Antibody mutations against a HIRAN domain-containing protein

This site on a HIRAN domain-containing protein from Curtobacterium asks an antibody to cover greasy helical side chains while accommodating an acidic loop and several basic residues nearby. All structures and changes in binding described here come from computation, not experiment.

Target sequence: MHDQALWFEEETTGQLVNVANGKLRSLGLWTGQLRGTEYLALIIKHADLSPGAALSLVREPDNEADPYAVCVHADAGPVGYVNKRMARPLAKELDAGVSLRAVSLGGRRWMAADPDVVAWLLGRRT

Starting antibody Fv: VH: QVQLQESGPGLVKPSQTLSLTCSFSGFSISTSRSGPGWIRQPSGKGLEWLAHILFDDGSRYNPSLKSRLTISKDTSKNQVSLKITSVTAADTAVYFCARIPVAEGSFSDWGQGTLVTVSS VL: DIQMTQSTSSLSASVGDRVTITCRASQDISDKLSWYQQKPGKAVKLLIYYADDLKSGVPSRFSGSGSGTDYTLTISSLQQEDFATYFCLQNYGGTYTFGQGTKLEIK

Numbering runs sequentially along each chain. At the start, heavy-chain CDR-H2 and CDR-H3 and light-chain CDR-L3 surround the target's Y39. Heavy-chain CDR-H1 reaches target E60 and E64, while light-chain CDR-L2 faces target R35, K84 and R85. Each mutant is made from and compared with the working design, the best so far.

Heavy-chain E104→L / light-chain Y50→N is predicted to bind worse than the start. Leucine keeps the glutamate's contact with target A65. In CDR-L2, however, tyrosine lies against target R35 and hydrogen-bonds to the G36 backbone, whereas the shorter asparagine only grazes R35. That loss is a plausible cause, though the mutations are not tested apart.

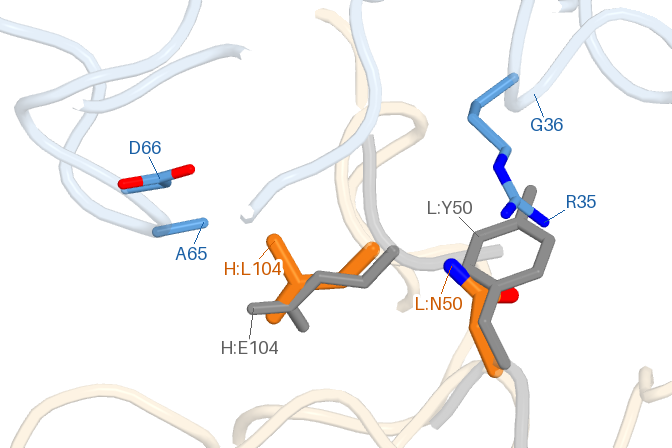
Light-chain Y50→N and heavy-chain E104→L by target R35, G36, A65 and D66, with old side chains gray, new ones orange and target residues blue. Dashes in these pictures mark polar contacts in a single prediction; a bond that most other predictions lack is treated as absent in the text.

Heavy-chain L54→N / light-chain Y92→L is predicted to improve binding and becomes the working design. In CDR-H2, asparagine keeps the leucine's contact with target Y39, and its amide adds a hydrogen bond to that residue's backbone, while neighboring F55 loses its own. Heavy-chain R99 gains a salt bridge to target E64. Neither residue at light-chain 92 steadily touches the target, but an indirect contribution remains possible.

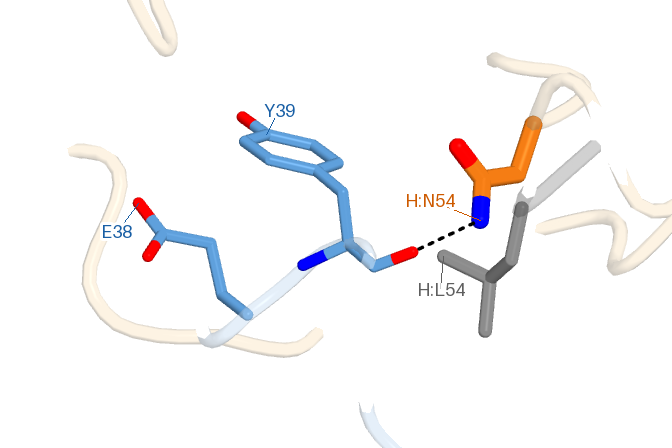
Heavy-chain L54→N beside target E38 and Y39.

With heavy-chain G35→T / light-chain Y96→M, the antibody is predicted to bind better, and both mutations are carried forward. Threonine in CDR-H1 reaches target Y39, which glycine did not. In CDR-L3, flexible methionine replaces the tyrosine's hydrogen bond to Y39 with nonpolar contact. A snugger enclosure of the ring may explain the pair's gain, which comes despite losing the hydrogen bond from heavy-chain N54.

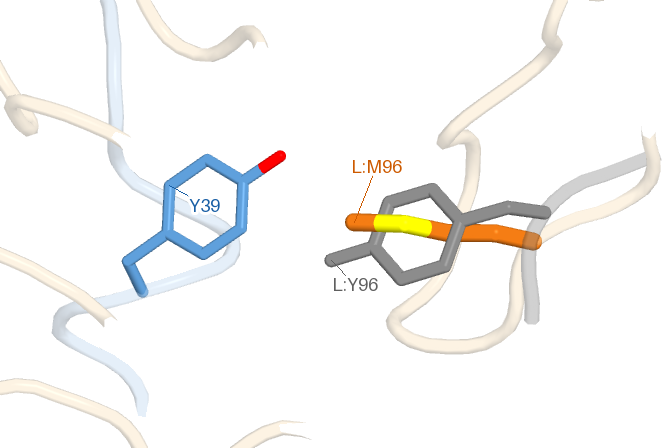
Light-chain Y96→M beside target Y39.

Heavy-chain I100→Y is predicted to impair binding severely. Both side chains at this CDR-H3 position touch target Y39, but in the mutant, heavy-chain D56 loses its hold on target L40 and the A41 backbone. The bulky ring probably fits poorly and disturbs neighboring loops.

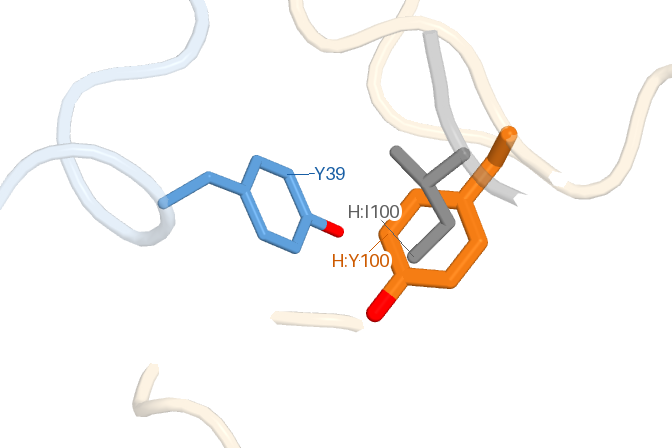
Heavy-chain I100→Y beside target Y39.

Heavy-chain F55→M / R99→H leaves predicted binding about the same. Methionine takes over the phenylalanine's hydrophobic contact with target L40. Histidine, shorter than arginine and usually neutral, loses the salt bridge to target E64, which suggests that the bridge is dispensable.

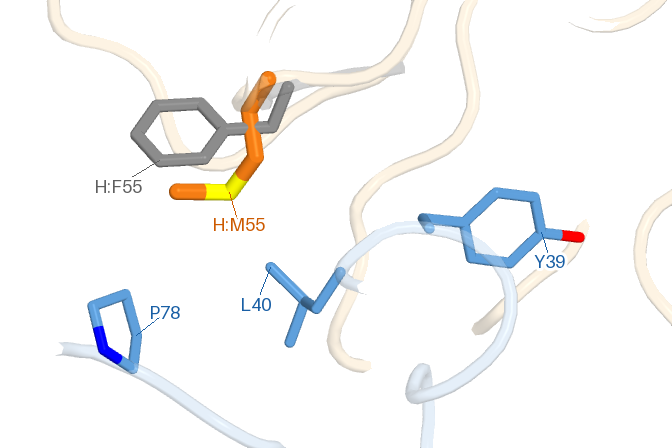
Heavy-chain F55→M near target Y39, L40 and P78.

Heavy-chain F55→K / light-chain D53→F is also predicted to bind much like the working design. Lysine gives up the contact with target L40. The light-chain phenylalanine trades the aspartate's salt bridge to target R35 for a broader contact along N83, K84 and R85, so gains and losses may cancel.

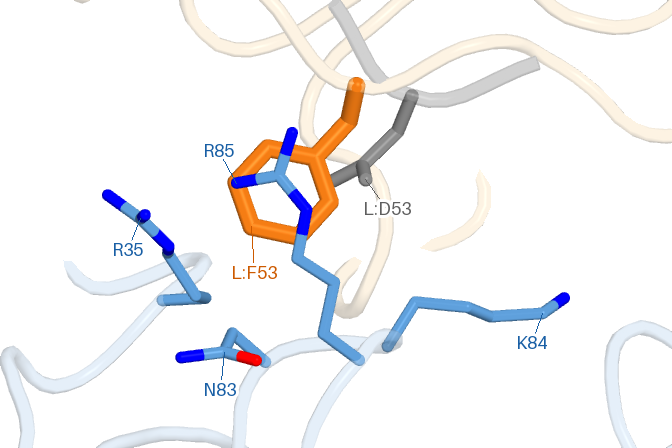
Light-chain D53→F among target R35, N83, K84 and R85.

Heavy-chain R60→Y makes no appreciable difference to predicted binding. Arginine and tyrosine alike only brush target A41, so this CDR-H2 position appears peripheral.

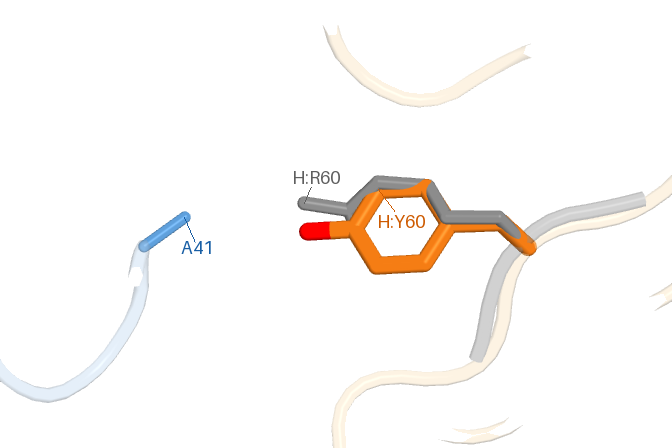
Heavy-chain R60→Y near target A41.

For heavy-chain N54→L / light-chain M96→A, predicted binding holds steady. The restored leucine rests against target Y39 as asparagine does, while alanine is too short to keep the methionine's contact with it. Neither of the replaced residues therefore seems essential, despite belonging to earlier gains.

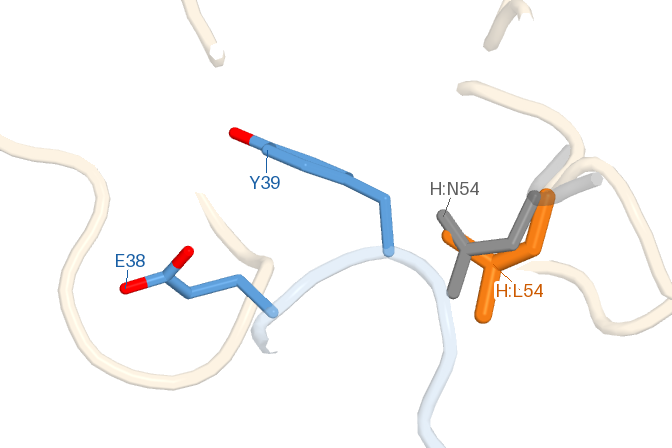
Heavy-chain N54→L beside target E38 and Y39.

Heavy-chain F27→L is predicted to bind about as well as the working design. The smaller CDR-H1 side chain still lies against target E64, so a ring seems unnecessary. Heavy-chain S32 loses its hydrogen bond to E64 without evident cost.

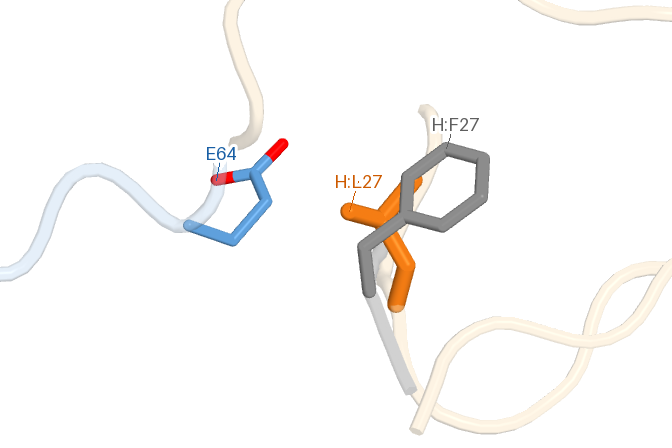
Heavy-chain F27→L beside target E64.

The heavy-chain N54→W / E104→N mutant is predicted to bind worse. Tryptophan spreads beyond target Y39 onto A41 and L42, while heavy-chain D56 loses its hydrogen bonds to the backbone of those same residues. The large ring may crowd it out. Position 104 only skims target A65 before and after, though losing its charge could also matter.

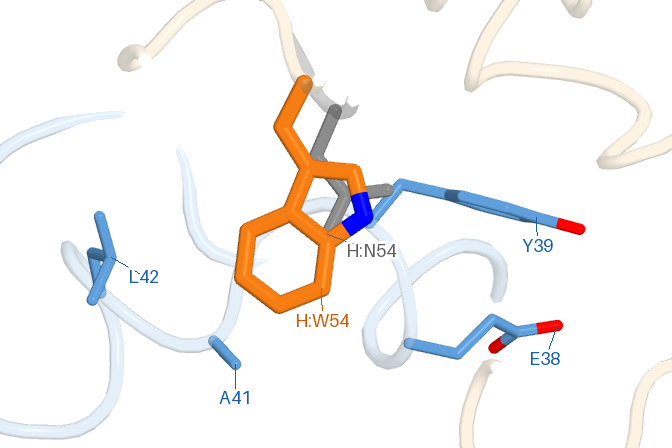
Heavy-chain N54→W among target E38, Y39, A41 and L42.

Heavy-chain S32→E / P101→E has little effect on predicted binding. Position 32 swaps a hydrogen bond to target E64 for contact with P78. Glutamate at 101 keeps the proline's contact with target A65 but brings a like charge near E64. A new salt bridge from heavy-chain R33 to target D62 may offset the repulsion.

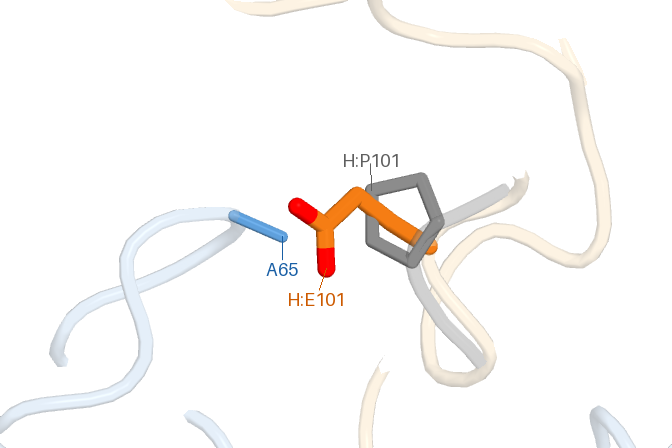
Heavy-chain P101→E beside target A65.

Heavy-chain P101→L is predicted to improve binding and joins the working design. Where proline touches only target A65, leucine extends from CDR-H3 to E64 as well, probably covering more of the acidic loop without the repulsion that glutamate brings. Heavy-chain R33 also forms a salt bridge to target D62, but it does so in the previous mutant too, without a net gain.

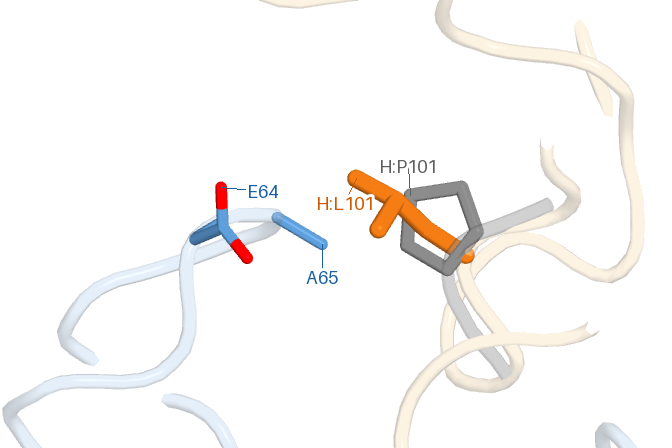
Heavy-chain P101→L beside target E64 and A65.

Predicted binding is essentially unchanged by heavy-chain R33→T / N54→T. Threonine at 54 keeps the contact with target Y39. At 33, it gives up the arginine's salt bridges to target E60 and D62, leaving only glancing contacts. Such bridges may yield little once the cost of stripping water from the charges is paid.

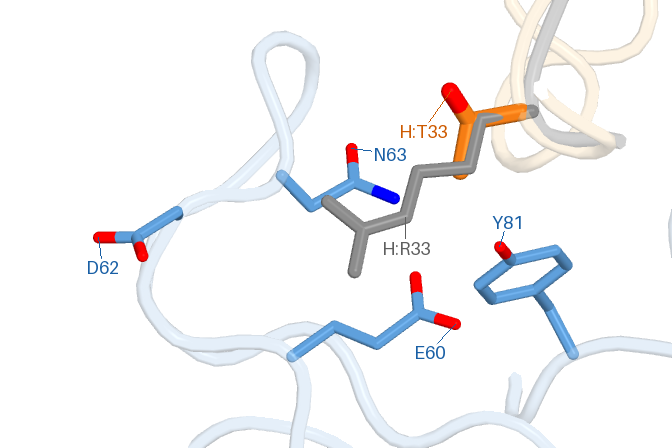
Heavy-chain R33→T near target E60, D62, N63 and Y81.

Heavy-chain I100→L / light-chain G94→S is predicted to bind about equally well. Leucine, the same size as isoleucine, stays against target Y39, although the backbone of heavy-chain G105 loses its hydrogen bond to it. Serine drops the glycine's faint contact with target E38.

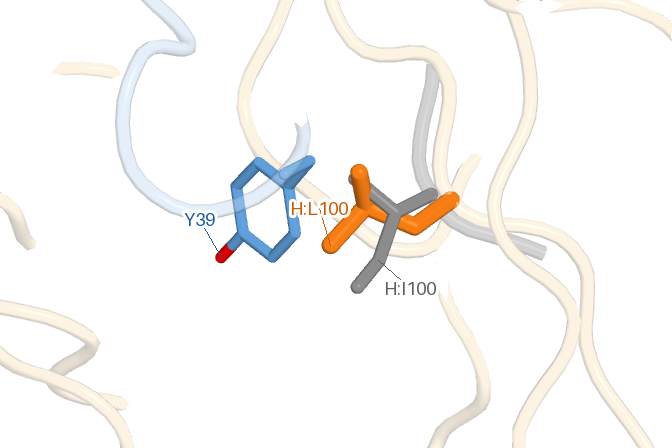
Heavy-chain I100→L beside target Y39.

Heavy-chain I100→F / light-chain G94→V is predicted to bind far worse. Phenylalanine still meets target Y39, but heavy-chain T35 and G105 lose their contacts with that residue. Valine has no steady target contact and could contribute indirectly. Still, the similar result with tyrosine alone suggests that position 100 has room for an aliphatic side chain but not an aromatic ring.

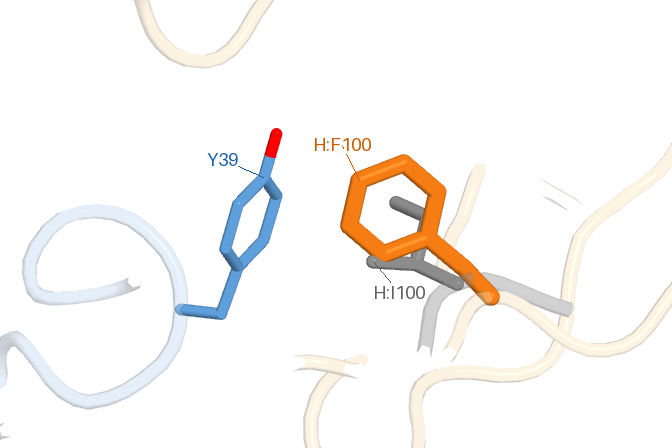
Heavy-chain I100→F beside target Y39.

Heavy-chain F27→Y / S32→P hardly shifts predicted binding. Either ring at 27 only grazes target E64. Proline sits more firmly against target P78 than serine does, apparently too small a gain to matter.

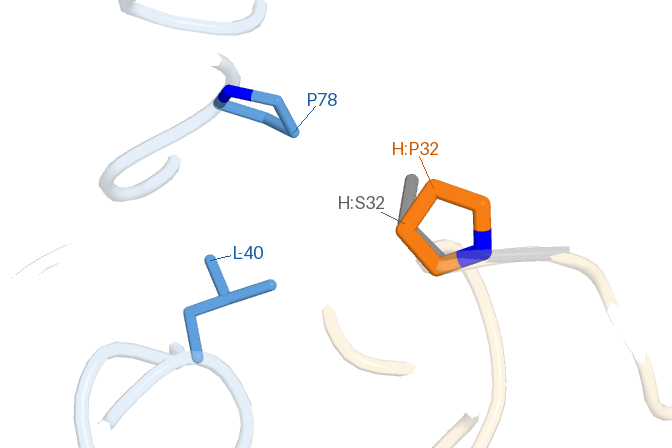
Heavy-chain S32→P near target L40 and P78.

Heavy-chain F27→N / light-chain D52→Q is predicted to bind neither better nor worse. Asparagine turns a faint contact with target E64 into a hydrogen bond, while neutral glutamine loses the aspartate's salt bridge to target R85. The effects may be small or may cancel.

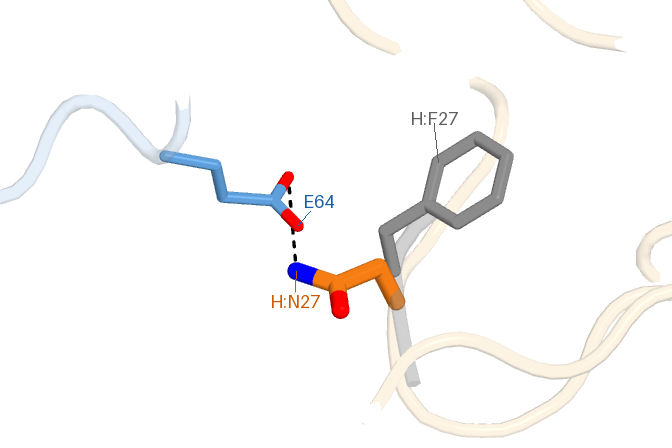
Heavy-chain F27→N beside target E64.

The best design overall carries heavy-chain G35→T / L54→N / P101→L and light-chain Y92→L / Y96→M. It is predicted to bind far better than the start, with a confidently modelled interface.

Final sequence: VH: QVQLQESGPGLVKPSQTLSLTCSFSGFSISTSRSTPGWIRQPSGKGLEWLAHINFDDGSRYNPSLKSRLTISKDTSKNQVSLKITSVTAADTAVYFCARILVAEGSFSDWGQGTLVTVSS VL: DIQMTQSTSSLSASVGDRVTITCRASQDISDKLSWYQQKPGKAVKLLIYYADDLKSGVPSRFSGSGSGTDYTLTISSLQQEDFATYFCLQNLGGTMTFGQGTKLEIK

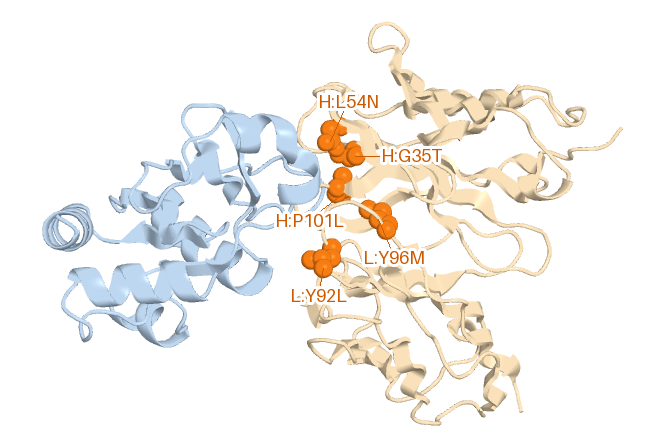
The whole final complex, with the target pale blue, the antibody pale orange and side chains that differ from the start as orange spheres.

The predictions favor a close enclosure of target Y39 by modestly sized side chains: isoleucine or leucine at heavy-chain 100, asparagine, threonine or leucine at heavy-chain 54, and heavy-chain T35 introduced together with light-chain M96. Heavy-chain H52 and V102 and light-chain N91 also contact Y39, but are never varied. Against target E64 and A65, the predictions favor leucine at heavy-chain 101 over proline, while glutamate there shows no gain.

Aromatic rings at heavy-chain 100 are the clearest thing to avoid. More tentatively, since the evidence comes from paired mutations, the predictions favor avoiding tryptophan at heavy-chain 54 and keeping both heavy-chain E104 and light-chain Y50, the latter against target R35 and G36. The salt bridges from heavy-chain R33 and R99 and light-chain D52 and D53 each appear replaceable in the pairs tried, so this target seems to reward a good fit more than added charge pairing.